Q: What surface does this nanobody cover on its target, a STAS domain-containing protein from Armatimonadota?

The target sequence is MYLLSLHEDRSLIEASLGGRVTADEVSVLLDEIDEIVDQFESQGFSLLIDHSLAKTMDQHARAQLADLKDACLSRGAMKIVTVVASDEEVARNVNERFHWAMEGREQYVLDSSRIEWPATKVARTSLAA

The starting nanobody is QVQLVESGGGSVQAGGSLRLSCAASGRTLSSLIVAWFRQAPGKERENVAVIGPGSDKTYYAESVKGRFTISRDNAKNTVYLQMNSLKPEDTAVYYCAAGRLSSLGGLAPSYFDYWGQGTQVTVSS

Co-folded model of the target and the binder:
């Protein structure tokens, strides 16, 4: 299962994946993300994927998640942050996605609380609420 | 808790080669991402090459691709930068740096926790 949230003030799409994560579920998640991007005149967005609490994610689901990340990068994702359960997962993902990690387009963390999100034109105006 | 010492810098004529070494003490480099940076006079420090933890994954700045090779010898806890076909524009202080993968958001110097003292490379025409 997954939960999808939009944080318009930061142009941030947040996806939390839990339980048994399947490739079909990840495909449906991508379709929903595409709808959000299509509905806004996309000038860039960021993506937070948290699967640190997923019970299972097999190789097909992991492959589909890689395809999701590639699609989002091609659609204007400025930064994709993925929250994983262990340092071993961080190392594996960085090695699999090395070019994007070095470019600063993908980041792998154990905790999302200290992420510096790219500035957007909304966030850069510093308008009082 | 990690100390990095560069060696192998010096002066060479254009077209020549040098090999830089980054030896670590205190901790093994196999669990860290290791990078070479350089800083020429009047310029910002820039990434040159990166080697991933426990793997053959490498990344190169476009300006050095095909001329420089980063490698690791885990038995010696040492990372190398082989620099071939050197150009005067490669003249800089070269720094070895290391950082934790879970803190890495890109290749800006601020993502790297540990730094060597630097070694001068001078390439004359």

A: It covers a largely helical patch where hydrophobic side chains lie among polar ones. All structures and binding effects described here are computed, not measured.

Q: What happens with methionine in place of the binder's Val34 and leucine in place of Lys57?

A: Val34, in CDR1, has no steady target contact; Lys57, in CDR2, lies against target Asn95 and Phe98. Predicted affinity falls sharply. No reliable pose emerges to explain why.

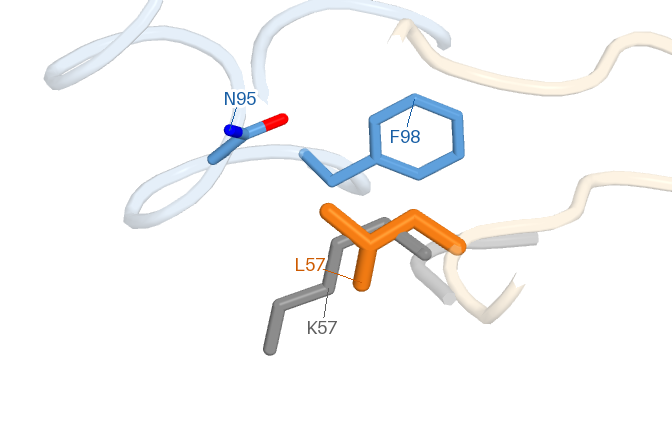
Leucine (orange) in place of Lys57 (gray), with target Asn95 and Phe98 (blue). Each close-up shows one of several predicted models, with close polar atoms joined by dashes; the description keeps to bonds found in a majority of the models.

Q: And threonine in place of Val50, with phenylalanine in place of Leu101?

A: Val50, in CDR2, touches target Met102; Leu101, in CDR3, meets target Ala91 and Val94. Predicted affinity falls far below the parent's. Both keep their partners, and phenylalanine adds target Val90, so the contacts leave this unexplained.

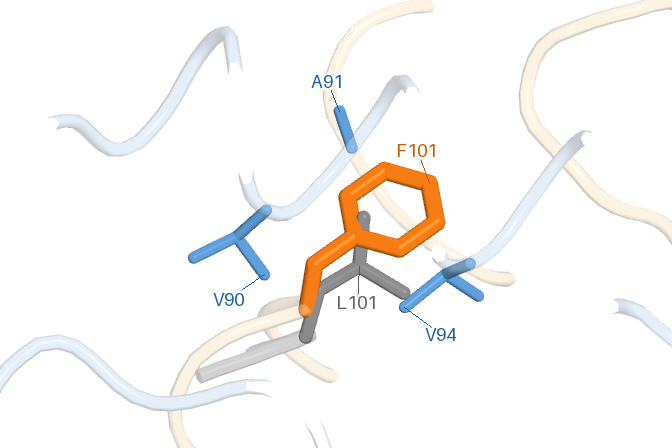
Phenylalanine in place of Leu101, with target Val90, Ala91 and Val94.

Q: What about leucine in place of Lys57 and valine in place of Tyr59?

A: Lys57 touches target Asn95 and Phe98. Tyr59, also in CDR2, covers target Phe98, Met102 and Glu103, hydrogen-bonding to the glutamate. Predicted affinity falls steeply. The binder shifts: valine meets target Val94, Asn95 and Phe98, leucine grazes target Asp87 and Glu88, and binder Ser55 loses its hydrogen bond to Asn95. The original pair may hold CDR2 in position.

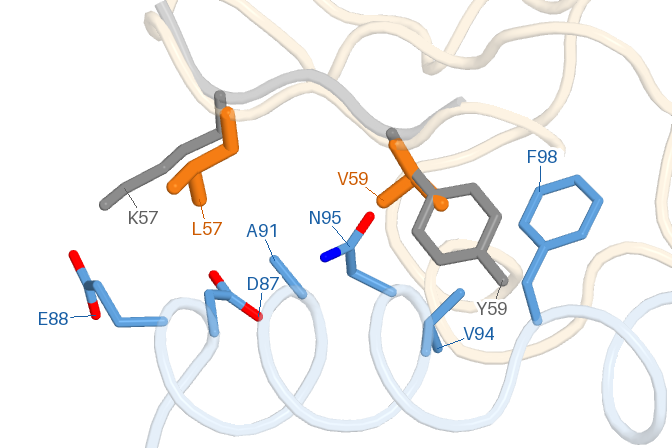
Valine in place of Tyr59 and leucine in place of Lys57, with the parent overlaid on the new pose near target Val94, Asn95 and Phe98.

Q: How about phenylalanine in place of Leu104 and isoleucine in place of Leu107?

A: Within CDR3, Leu104 grazes target Met102 and Gln107, while Leu107 rests on that methionine. Predicted affinity rises, and this variant becomes the parent. Both new residues pack against Met102, and isoleucine forms a backbone-to-backbone hydrogen bond with it. Binder Pro53 gains target Ala91 and Asn95, while binder Ile33 leaves Met102. A snugger fit around the methionine probably helps, though neither mutation can be credited alone.

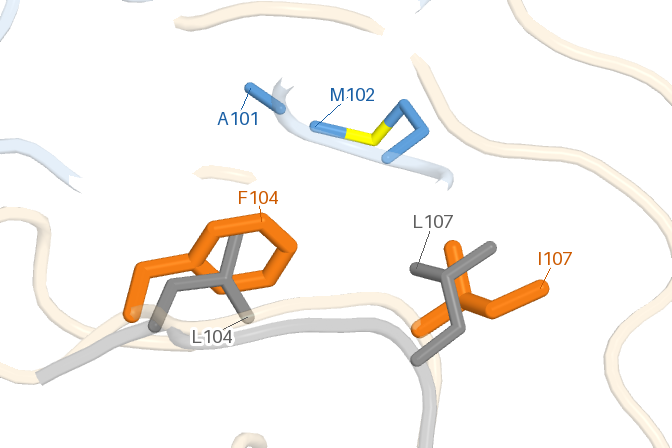
Phenylalanine in place of Leu104 and isoleucine in place of Leu107, with target Ala101 and Met102.

Q: What does isoleucine in place of Tyr59 do?

A: The tyrosine spans target Phe98, Met102 and Glu103. Without it, predicted affinity falls. Isoleucine keeps the first two partners but loses Glu103, and binder Lys57 leaves target Asn95. Tyrosine's reach and hydrogen-bonding hydroxyl likely both matter.

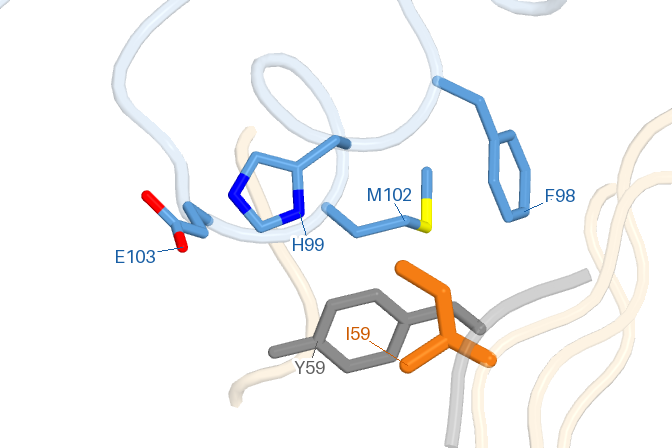
Isoleucine in place of Tyr59, with target Phe98, Met102 and Glu103.

Q: And alanine in place of Phe104, with leucine in place of Ile107?

A: Both parent residues contact target Met102. There is a large fall in predicted affinity. Alanine only brushes target Val94 and Met102, while leucine touches Met102 without the backbone bond. Looser packing around the methionine is a plausible cause.

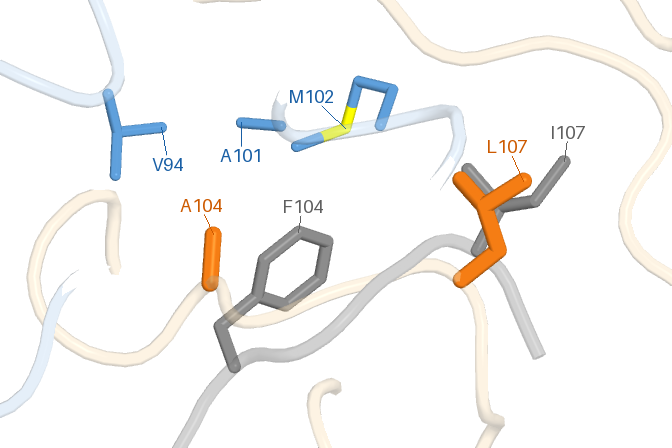
Alanine in place of Phe104 and leucine in place of Ile107, with target Val94, Ala101 and Met102.

Q: What about lysine in place of Phe104 and tyrosine in place of Gly105?

A: Phe104 sits on target Met102; neighbouring Gly105 skims target Ala101, Gly104 and Gln107. Predicted affinity falls. In a shifted pose, tyrosine reaches target Val90, Val94, Ala101, Met102 and Tyr108, hydrogen-bonding to the last one's backbone, but lysine finds no steady partner. Binder Val50 and Pro53 also lose contacts, so the losses may outweigh the gains.

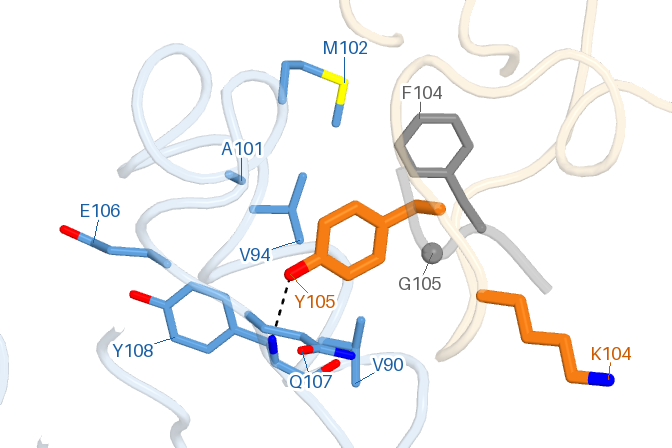
Tyrosine in place of Gly105 and lysine in place of Phe104, with the parent overlaid on the new pose near target Val94, Met102 and Tyr108.

Q: Suppose tyrosine in place of Gly105 comes with histidine in place of Tyr59?

A: Gly105 touches the target only lightly, whereas Tyr59 hydrogen-bonds to target Glu103 and covers Phe98 and Met102. Predicted affinity falls a long way. The pose is too uncertain to suggest a cause.

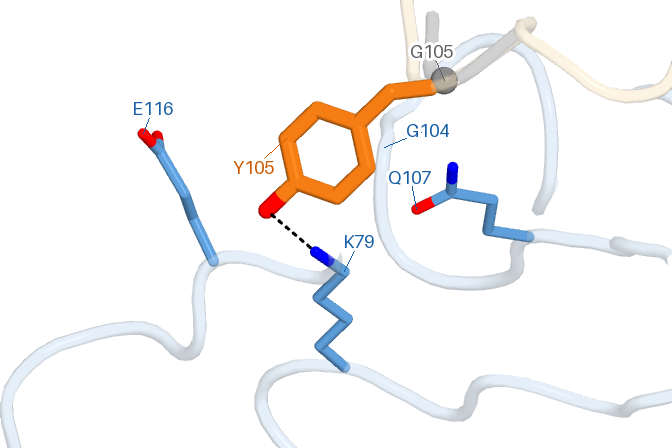
Tyrosine in place of Gly105, with target Lys79, Gly104, Gln107 and Glu116.

Q: How do tryptophan in place of Gly52 and tyrosine in place of Leu101 fare?

A: Gly52, in CDR2, brushes target Asn95 and Phe98; Leu101 now touches target Val90 and Ala91. This variant's predicted affinity falls. Tryptophan reaches target Val94, Phe98 and Met102, and tyrosine meets target Asp87 and Val90. Binder Lys57 gains a hydrogen bond to target Asn95, but binder Pro53 loses its hold on Asn95 and Ala91, perhaps displaced by the added bulk.

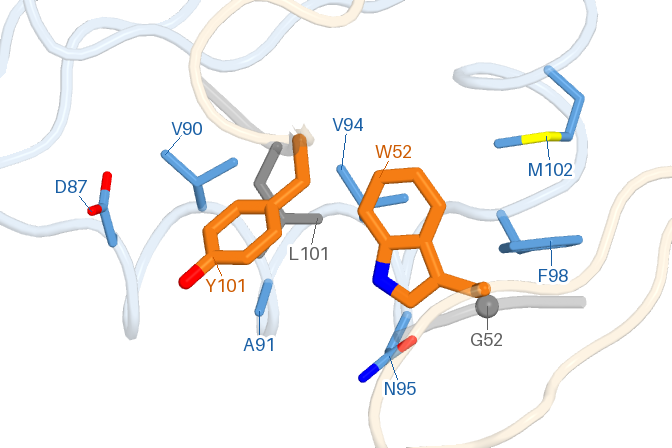
Tyrosine in place of Leu101 and tryptophan in place of Gly52, with target Asp87, Val90, Val94, Phe98 and Met102.

Q: And leucine in place of Ser102, with threonine in place of Phe104?

A: In CDR3, Ser102 contacts target Leu110, and Phe104 contacts target Met102. Predicted affinity falls heavily. Leucine merely grazes target Asp87 and Val90, and threonine meets target Gln107. Binder Gly106 gains a backbone bond to target Ala101, which apparently cannot offset the lost packing.

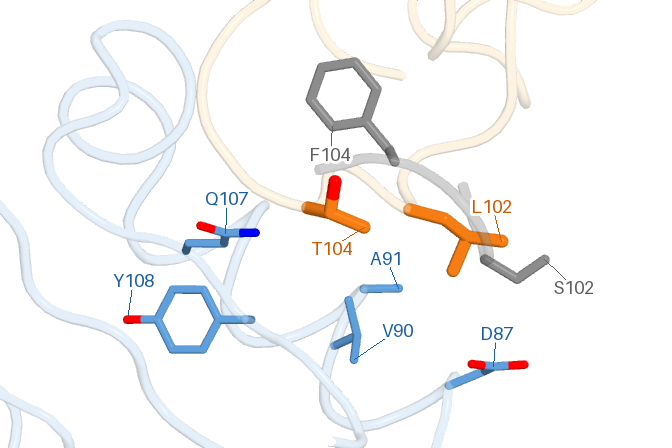
Leucine in place of Ser102 and threonine in place of Phe104, with the parent overlaid on the new pose near target Asp87, Val90 and Gln107.

Q: What follows from leucine in place of Tyr59 and histidine in place of Ile107?

A: Both parent residues touch target Met102, and Tyr59 also holds target Phe98 and Glu103. Predicted affinity falls sharply. The replacements touch only Met102, and losing both positions' hydrogen bonds probably contributes.

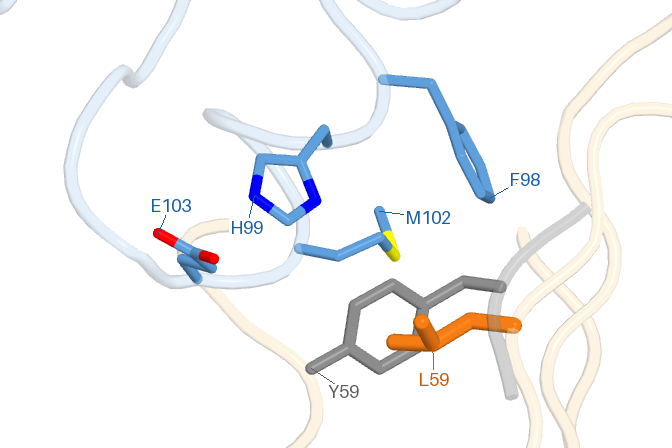
Leucine in place of Tyr59, with target Phe98, Met102 and Glu103.

Q: What about phenylalanine in place of Lys57?

A: The lysine lies along target Asn95 and Phe98. This single mutation brings a steep fall in predicted affinity. There is no dependable pose, so a poor fit for the rigid ring is only a guess.

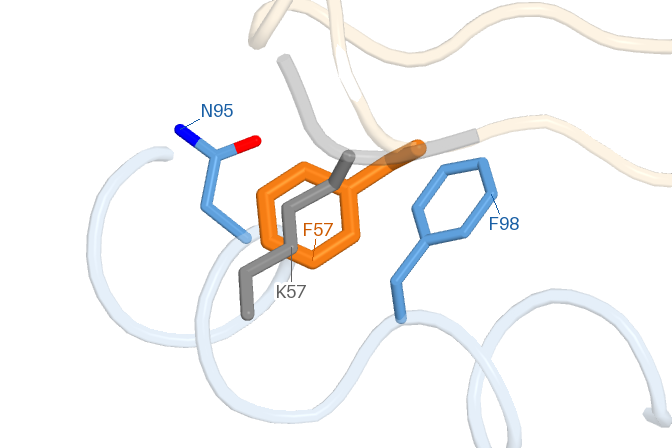
Phenylalanine in place of Lys57, with target Asn95 and Phe98.

Q: And asparagine in place of Val34, with valine in place of Leu101?

A: Val34 lacks a steady target partner; Leu101 touches target Val90 and Ala91. Predicted affinity rises, and both mutations pass into the parent. Asparagine makes no steady contact either, while valine keeps both partners and adds target Val94. A compact side chain may suit this helix face, though an indirect effect of asparagine remains possible.

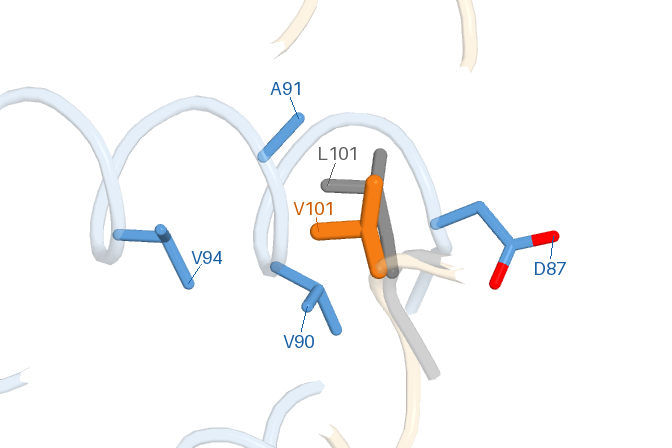
Valine in place of Leu101, with target Val90, Ala91 and Val94.

Q: How about valine in place of Lys57 and histidine in place of Phe104?

A: Lys57 meets target Asn95 and Phe98, and Phe104 meets target Met102. Predicted affinity is about level, so the parent stays. Valine preserves lysine's contacts; histidine moves to target Val94 and Gln107 and hydrogen-bonds to the backbone of target Tyr108, possibly compensating for leaving Met102.

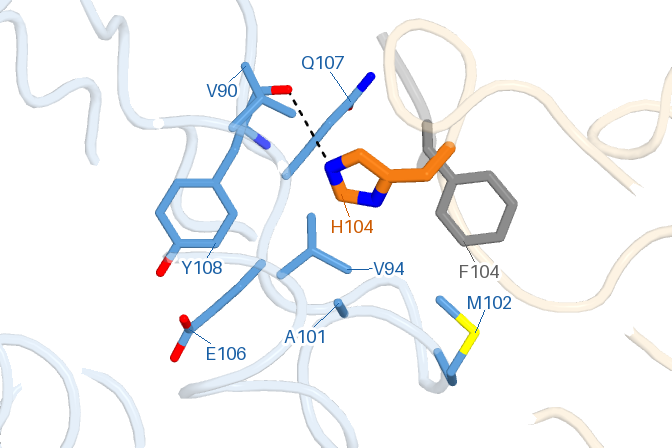
Histidine in place of Phe104, with target Val94, Met102, Gln107 and Tyr108.

Q: What does glycine in place of Ser103 do?

A: This CDR3 serine hydrogen-bonds through its backbone to target Gln107. With glycine, predicted affinity rises, giving a new parent. That bond persists and a backbone-to-backbone bond forms with target Tyr108, although binder Val101 loses target Ala91. Glycine's flexibility likely lets the loop settle against the target strand.

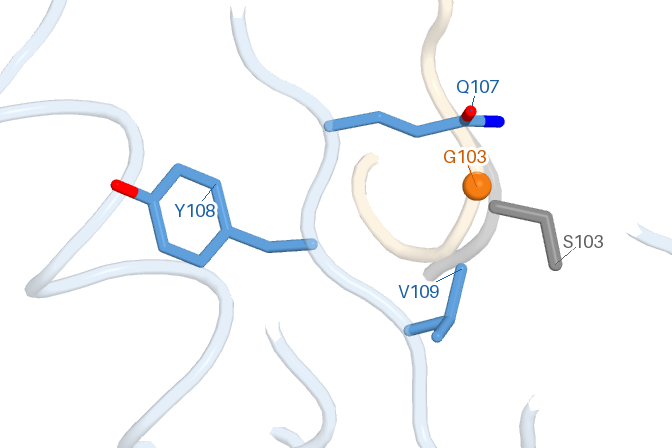
Glycine in place of Ser103, with target Gln107, Tyr108 and Val109.

Q: Which design comes out best overall?

A: The one carrying Asn34, Val101, Gly103, Phe104 and Ile107. Its predicted affinity is far above the starting design's, and its interface is confidently modelled.

Its sequence is QVQLVESGGGSVQAGGSLRLSCAASGRTLSSLINAWFRQAPGKERENVAVIGPGSDKTYYAESVKGRFTISRDNAKNTVYLQMNSLKPEDTAVYYCAAGRVSGFGGIAPSYFDYWGQGTQVTVSS

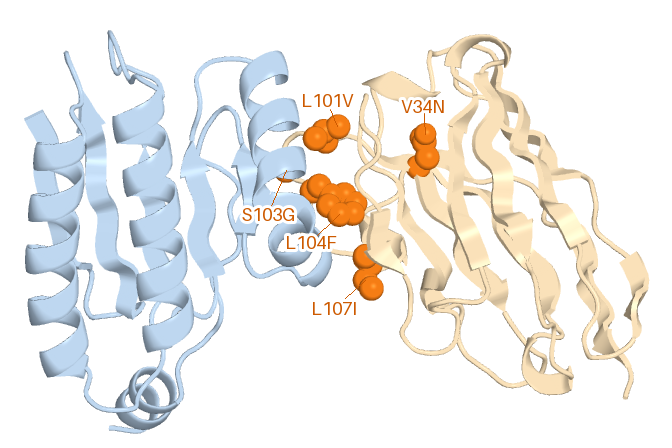
The final complex, with the target pale blue, the binder pale orange and the changed side chains as orange spheres.

Q: What does this target want from a binder?

A: The predictions favor surrounding target Phe98 and Met102 with hydrophobic and aromatic side chains: binder Val50, Tyr59, Phe104 and Ile107, with Tyr59 also hydrogen-bonding to target Glu103. Binder Pro53, Ser55 and Lys57 hold target Asn95. In CDR3, they favor compact Val101 against the helix and flexible Gly103 beside the strand.

They disfavor replacing binder Tyr59 or putting phenylalanine at 57, although valine there is tolerated alongside histidine at 104. Variants with aromatics at 52, 101 or 105, or with alanine, lysine or threonine at 104, also lose predicted affinity, but each carries a second mutation, so those warnings are less certain.